# Minibinder variants against a SCO family protein

An aspartate in a loop of the target, a SCO family protein, gives this site a conspicuous negative charge near a helix bearing both basic and small nonpolar side chains. All structures here are modelled, and every statement about binding is a prediction drawn from those models rather than a measurement.

Target sequence: MKSALNTWKAIAASFLLLALHAHAGSSEAVATTKAQAKIQSIPGDSVYRLPINLENQQAQNFKLADQAGNIVITSMFYNSCEYVCPMLIDTIRMLEKKLDEKEKSHLSVLLVTLDPARDKVATLQSIAKARELDTQHWVLARTSEKSVRQLAAVLNIQYRQMDSGEFNHTSALILLDRNGRILARSGTLGSVDDEFLQKIKLALKSLDAGTAAAAP

Starting binder sequence: DKEESEEWIRQRLNELLIELIEEAKEEIEEAKEEDDEDEDEIEERIAEFMDEIWDQGKDYISELLKELGLEKFKEKFKTEFKIKLYQAENEL

Predicted starting complex, target first:
Amino acid sequence: MKSALNTWKAIAASFLLLALHAHAGSSEAVATTKAQAKIQSIPGDSVYRLPINLENQQAQNFKLADQAGNIVITSMFYNSCEYVCPMLIDTIRMLEKKLDEKEKSHLSVLLVTLDPARDKVATLQSIAKARELDTQHWVLARTSEKSVRQLAAVLNIQYRQMDSGEFNHTSALILLDRNGRILARSGTLGSVDDEFLQKIKLALKSLDAGTAAAAP
Amino acid sequence: DKEESEEWIRQRLNELLIELIEEAKEEIEEAKEEDDEDEDEIEERIAEFMDEIWDQGKDYISELLKELGLEKFKEKFKTEFKIKLYQAENEL
Repeated sequence: MKSALNTWKAIAASFLLLALHAHAGSSEAVATTKAQAKIQSIPGDSVYRLPINLENQQAQNFKLADQAGNIVITSMFYNSCEYVCPMLIDTIRMLEKKLDEKEKSHLSVLLVTLDPARDKVATLQSIAKARELDTQHWVLARTSEKSVRQLAAVLNIQYRQMDSGEFNHTSALILLDRNGRILARSGTLGSVDDEFLQKIKLALKSLDAGTAAAAP
Repeated sequence: DKEESEEWIRQRLNELLIELIEEAKEEIEEAKEEDDEDEDEIEERIAEFMDEIWDQGKDYISELLKELGLEKFKEKFKTEFKIKLYQAENEL
């Protein structure tokens, strides 16, 4: 690796010093009154800002942002993982069993394969059939290898394909709100994570309240 | 107030991101001209630059928020920065 990394460290350090100096002297420059504040946009910290196109287990194309409106439990998997993929699905089912019918009607599950080269639509369909997944609420999806990398990075899922062909990866459930913001993560598989479940319920409750504005 | 502080922080993060992305573009353009690397090798280098930009950005966010007494907003700004970083990657 060339010495470019040392140059990069100097850049960030310089920006930190400039920012702290500017904060001490800077006043606001942002206009405050906006009539167009009524126009809703996807928040800047929403994963739905990623321009990711996917294909589900029914061979239907969709955009990641099409998930907006529901509360979403998402994660990443690959088919040749004999133990983690079934445990991931079973854990989500345990969480769903703790929800009433109204709550479940606003919850979606999105599982995206880390291995699109091998996990084709037919593979995803076989998984959904074998596990008897409700295809209206459960989406098994594939996307490009570039989009897999981008999504995994934003969800903070580390992954690497080993020489054996297996993947070493983070096993986590990620909770997304109606706008695609990350609300919570859980690394618990095989049992119910009570803190994660409580956050699912709070997110679903916030849909009923019609919470549209910025929090205090 | 709090909202003005958040917008100020976003502006500092955008300035940093723009600079780091421009440096990465320059490095990638030089690599294309001098090494005759194929497209797969260039994509791997882009991924390495994204990791390096993220490492610097997360440290910058941590230190800036620590100095401002706003550590509880760290994950929000880290997520915002990472998303903007990977949006910018599509332009490389």

In the starting design, binder helix 3 lies across that aspartate, target Asp45, and the target helix carrying Arg149, Gln150, Ala153 and Val154. Binder helices 1 and 2 hold the target's largely hydrophobic N-terminal segment, including its Trp8, Ile11 and Phe15. Each variant is made from and compared with the parent, the best design so far.

1. E19A is a better predicted binder and becomes the parent. Binder Glu19, in helix 1, rests against target Phe15, and alanine keeps that contact. Removing a carboxylate from beside a hydrophobic ring probably lowers the cost of shedding water there. The gain comes even though binder Gln56 loses its hydrogen bond to the backbone of target Trp8.

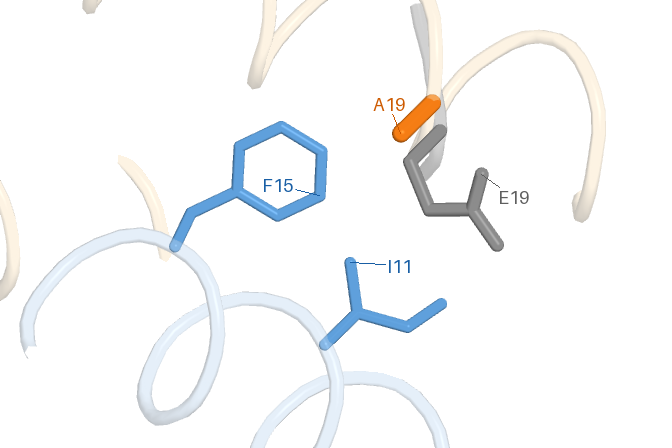
E19A beside target Ile11 and Phe15, with the old side chain in gray, the new one in orange and target residues in blue. Throughout, dashed lines are the polar contacts of just the one model drawn; the text counts only contacts that most of the models share.

2. L20M + E63M + I83H is expected to reduce affinity greatly. The variant cannot be placed reliably on the target, so only the old contacts offer clues. Binder Leu20 touches target Trp8 and Ile11, binder Glu63 touches target Leu16, and binder Ile83 sits among target Asp45, Ser46 and Val154. A polar histidine ring may fit poorly in place of isoleucine, but its effect cannot be separated from those of the methionines.

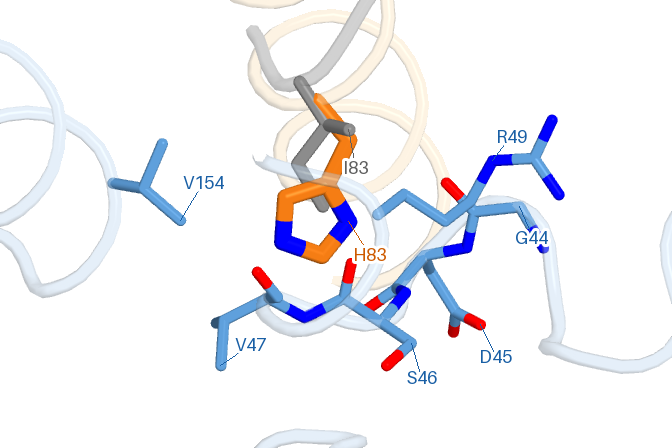
I83H laid onto the parent's pose, with target Gly44, Asp45, Ser46, Val47, Arg49 and Val154.

3. E23Q leaves predicted binding about the same, and the parent stays. In binder helix 1, glutamate and glutamine both lie against target Thr7, Trp8 and Ile11. The two are similar in shape, which suggests that the charge matters little here.

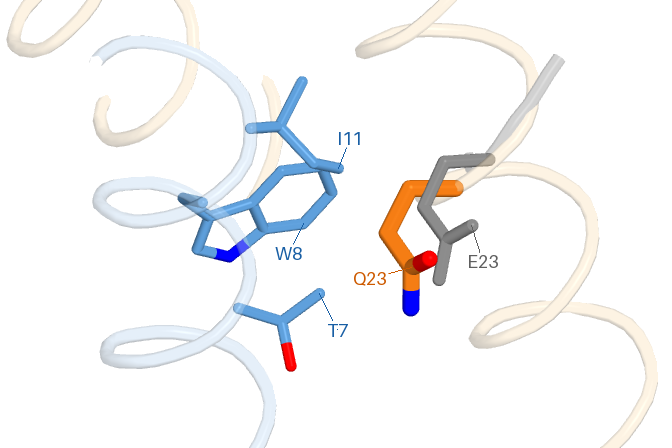
E23Q with target Thr7, Trp8 and Ile11.

4. N90V is a poorer predicted binder. Binder Asn90, near the end of helix 3, hydrogen-bonds to target Gln150. Valine has no polar side-chain group and finds no lasting contact. The missing bond is the likely cost, and a new contact between binder Glu80 and target Gly44 does not make up for it.

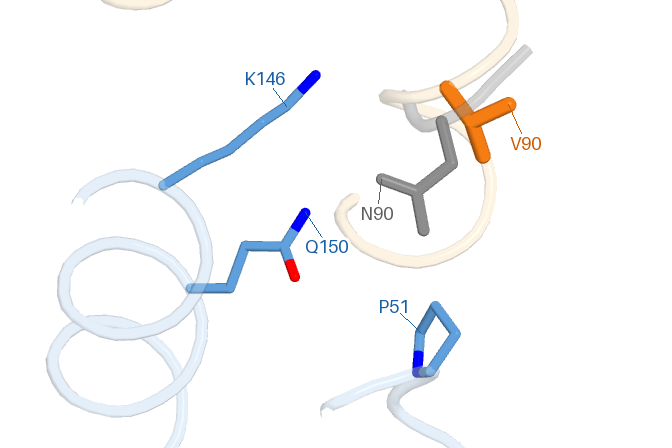
N90V with target Pro51, Lys146 and Gln150.

5. F49S + I53V is expected to enhance affinity, and both helix 2 edits are carried forward. Binder Phe49 leans on target Met1 and Trp8, contacts that serine gives up, while position 53 has no consistent partner before or after. The pose shifts: helix 1 loses some contacts, but binder Tyr86 gains target Leu50 and Val154, and binder Glu80 gains target Gly44. The smaller side chains may let helix 3 seat better, though neither edit can be credited alone.

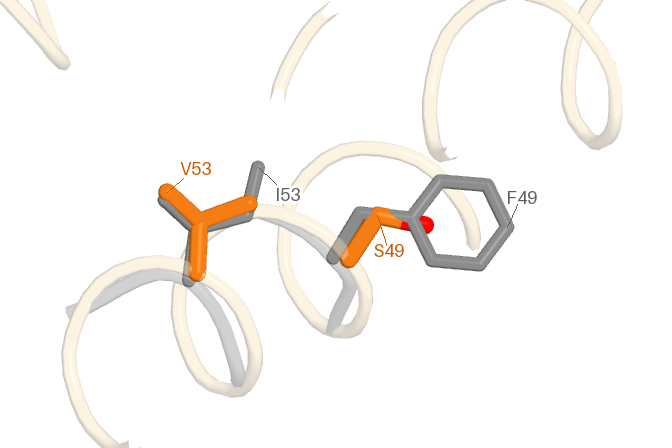
F49S + I53V, with the old binder laid onto the new pose.

6. L16I + E89D gives a far poorer predicted binder. Binder position 16, in helix 1, extends its contacts from target Trp8 to Ile11 and Phe15 as well. In helix 3, Asp89 keeps glutamate's salt bridge to target Arg149 and hydrogen bond to Gln150, and adds a backbone hydrogen bond to target Lys146. However, binder Ala47, Ile83 and Tyr86 lose touch with target Arg149, Arg49 and Leu50, respectively. The shorter acid might keep its partners at the expense of nearby packing, but either edit could be responsible.

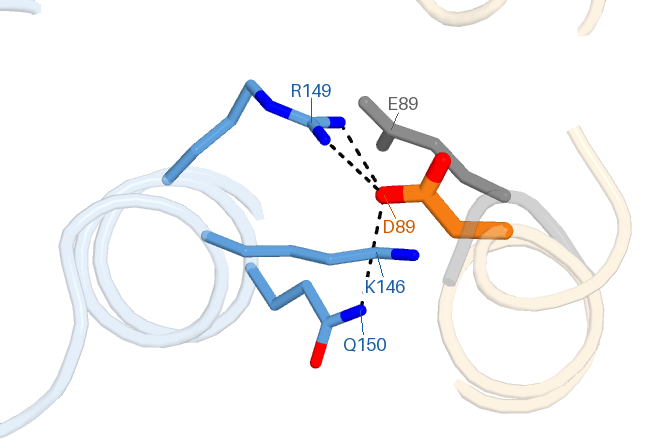
E89D with target Lys146, Arg149 and Gln150, the old binder laid onto the new pose.

7. K78V is expected to be a weaker binder. Neither lysine nor valine at this helix 3 position stays in contact with the target. The binder shifts, gaining contacts with the target's N-terminal segment while its Tyr86 loses target Leu50. The contacts give no clear explanation, although valine's lower helix propensity could contribute.

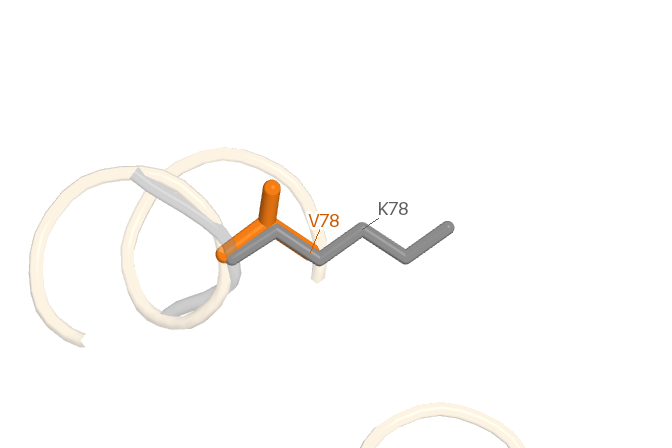
K78V, with the old binder laid onto the new pose.

8. K76S is expected to be a stronger binder and is the new parent. Binder Lys76, in helix 3, only grazes target Asp45, whereas serine hydrogen-bonds to it. A short, well-placed hydroxyl seems to serve this aspartate better than a long, flexible chain of opposite charge. The accompanying shift may also help, since it ends the close approach of like charges between binder Glu80 and target Asp45 and restores some helix 1 contacts.

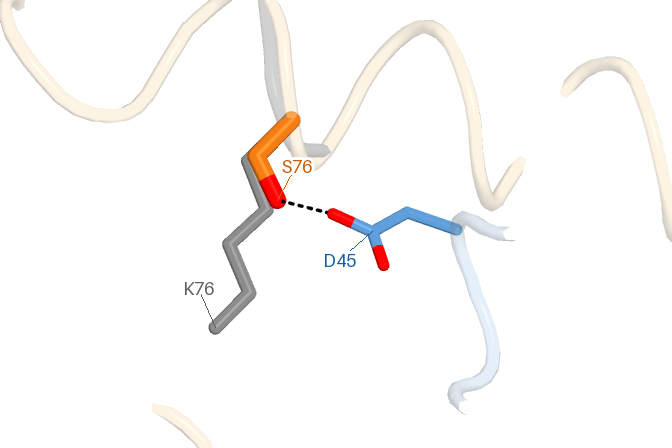
K76S with target Asp45, the old binder laid onto the new pose.

9. E15D + I83M + E89P is expected to reduce affinity sharply, and no dependable bound arrangement emerges. In the parent, binder Glu15 touches target Phe15, binder Ile83 nestles among target Asp45, Ser46, Arg49 and Val154, and binder Glu89 pairs with target Arg149 and Gln150. Proline removes that carboxylate and tends to disrupt helices, making it a plausible culprit, but the other edits may share the blame.

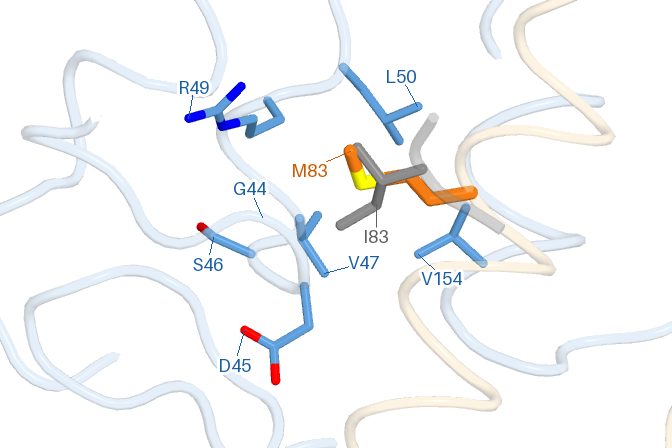
I83M with target Gly44, Asp45, Ser46, Val47, Arg49, Leu50 and Val154.

10. E89I is a much poorer predicted binder. Isoleucine can form neither the salt bridge to target Arg149 nor the hydrogen bond to Gln150, and it settles against nothing else. The binder shifts and trades several contacts along the target's N-terminal segment. As a single edit, this is the clearest evidence that the polar pairing of binder Glu89 anchors helix 3.

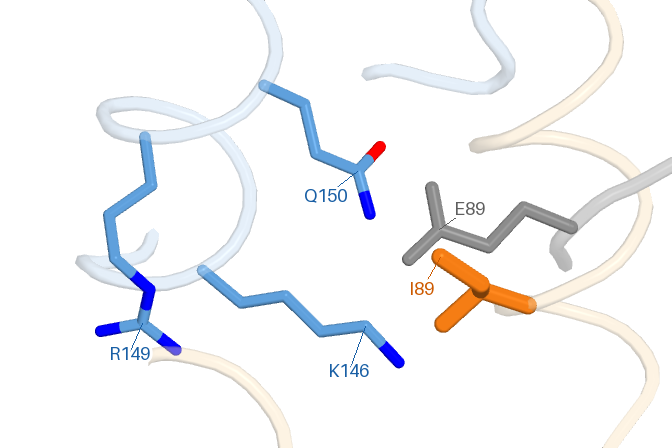
E89I with target Lys146, Arg149 and Gln150.

11. E23Y makes little difference to predicted affinity and is not kept. Tyrosine meets target Thr7, Trp8 and Ile11 just as glutamate does, while binder Ser49 and Gln56 pick up target Trp8 and Ala12, respectively. An aromatic ring might seem suited to this hydrophobic patch, yet neither it nor the added contacts bring a clear benefit.

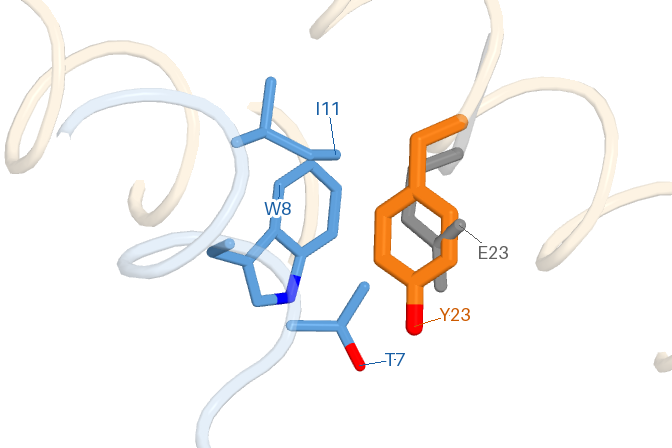
E23Y with target Thr7, Trp8 and Ile11.

12. Y86K is expected to be a far weaker binder. Binder Tyr86, in helix 3, covers target Leu50, Gln150, Ala153 and Val154. Lysine holds none of these contacts, and the binder adopts a different pose. This mostly nonpolar surface probably needs a broad side chain, and a positive charge may also be unwelcome near target Arg149.

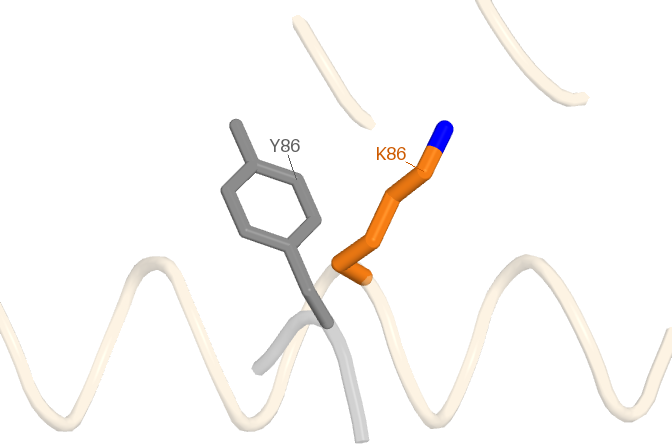
Y86K, with the old binder laid onto the new pose.

13. R12H is about as good a predicted binder as the parent, which stays in place. Binder Arg12, in helix 1, touches target Ala19, whereas histidine meets target Phe15 in a shifted pose. Binder Trp8 loses target His23, and binder Glu23 loses target Trp8 and Ile11. These helix 1 contacts appear to be exchangeable at little cost.

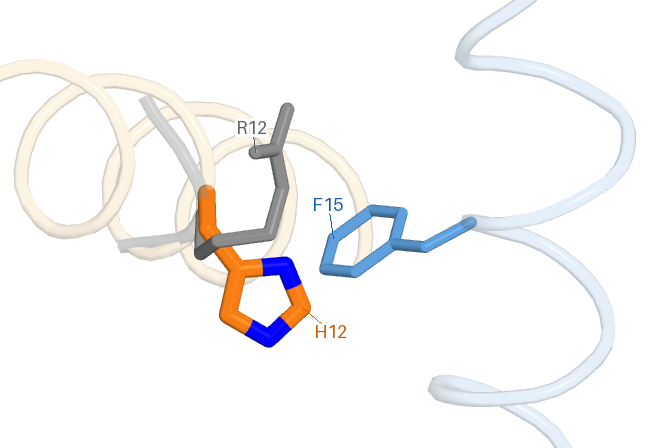
R12H with target Phe15, the old binder laid onto the new pose.

14. E23Q + E27D is expected to leave affinity essentially unchanged, and neither edit is kept. Binder Gln23 again retains the contacts with target Thr7, Trp8 and Ile11. One turn along helix 1, Glu27 merely brushes target Met1, Ala4 and Trp8, and aspartate still brushes the latter two. Shortening such a peripheral side chain presumably gives up very little.

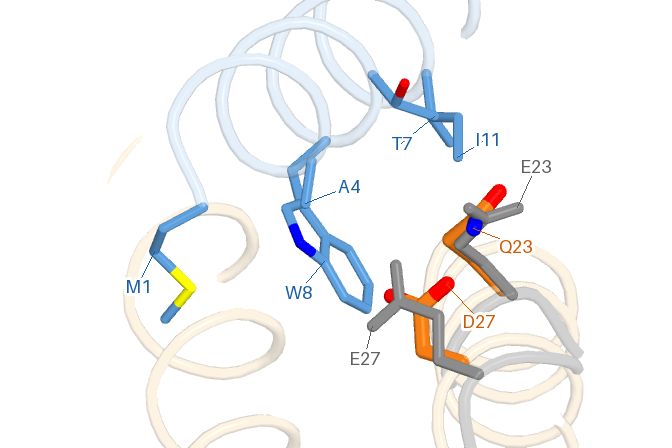
E23Q + E27D with target Met1, Ala4, Thr7, Trp8 and Ile11.

15. A19V has no clear effect on predicted binding, so alanine stays. Binder Ala19 touches target Phe15, but valine has no persistent partner, and binder Arg12, Leu16 and Leu64 also lose contacts with the target's N-terminal segment. Taken with variant 1, this suggests that removing glutamate matters more at this position than touching the ring.

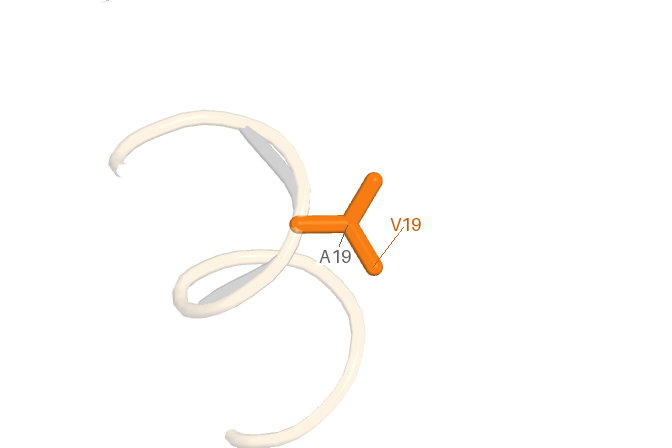
A19V, with the old binder laid onto the new pose.

16. Q56I + Y60R + Q87R is a better predicted binder, and all three edits are kept. In helix 2, binder Gln56 lies against target Trp8 and Lys9, while binder Tyr60 touches target Phe15 and Leu16 and hydrogen-bonds to the Phe15 backbone. Neither replacement maintains a target contact, and helix 1 also loses contacts as the pose shifts. In helix 3, Arg87 preserves glutamine's hydrogen bond to the backbone of target Arg49 but no longer touches target Pro51. These losses do not explain the gain or single out an edit, though they suggest that the grip on the N-terminal segment is dispensable.

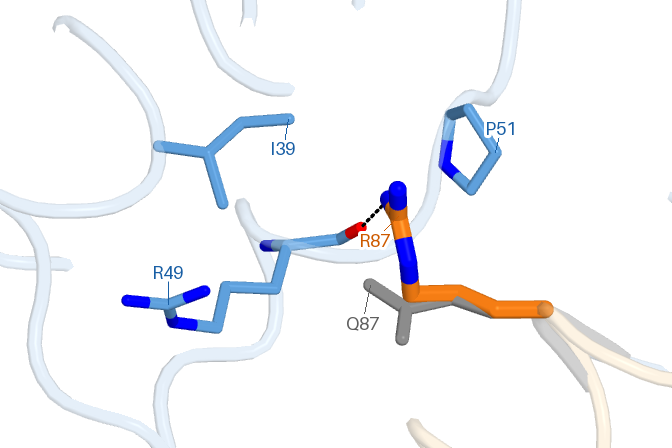
Q87R with target Ile39, Arg49 and Pro51, the old binder laid onto the new pose.

The best design overall is variant 16, which carries E19A + F49S + I53V + Q56I + Y60R + K76S + Q87R. It is a far better predicted binder than the starting design, and its interface is modelled with confidence.

Final binder sequence: DKEESEEWIRQRLNELLIALIEEAKEEIEEAKEEDDEDEDEIEERIAESMDEVWDIGKDRISELLKELGLEKFKESFKTEFKIKLYRAENEL

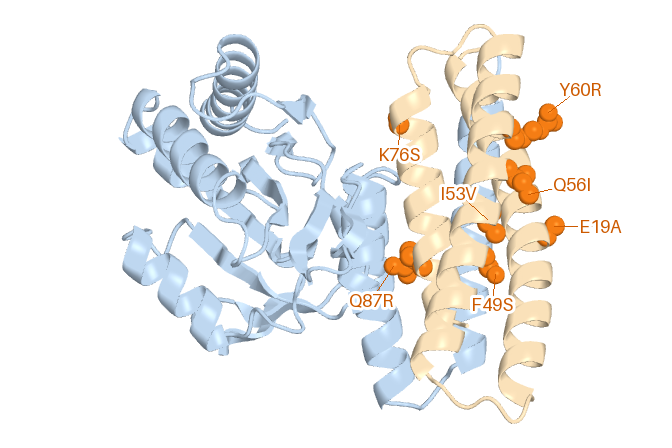
The whole final complex, with the target in pale blue, the binder in pale orange and side chains that differ from the start as orange spheres.

The predictions favor an interface carried by binder helix 3, with a nonpolar center and polar anchors on either side. At the center, Ile83 fits between the target's Asp45 loop and Val154, and Tyr86 lays a broad ring over target Gln150, Ala153 and Val154. On one side, a small hydrogen-bond donor at binder position 76 engages target Asp45, supported by packing from binder Thr79 and Glu80. On the other, glutamate at 89 pairs with target Arg149 and Gln150, and an amide at 90 also bonds to Gln150. Long donors at binder positions 82 and 87 reach the backbones of target Ala153 and Arg49, respectively, while binder Ala47 in helix 2 rests against target Arg149.

The predictions disfavor nonpolar replacements at binder positions 89 and 90, lysine at 86 and valine at 78. Replacing Ile83 or shortening Glu89 also looks risky, although those edits appear only alongside others. Extra contacts with the target's N-terminal segment bring no consistent predicted gain, so the favored design preserves the packing and hydrogen bonds of helix 3 first.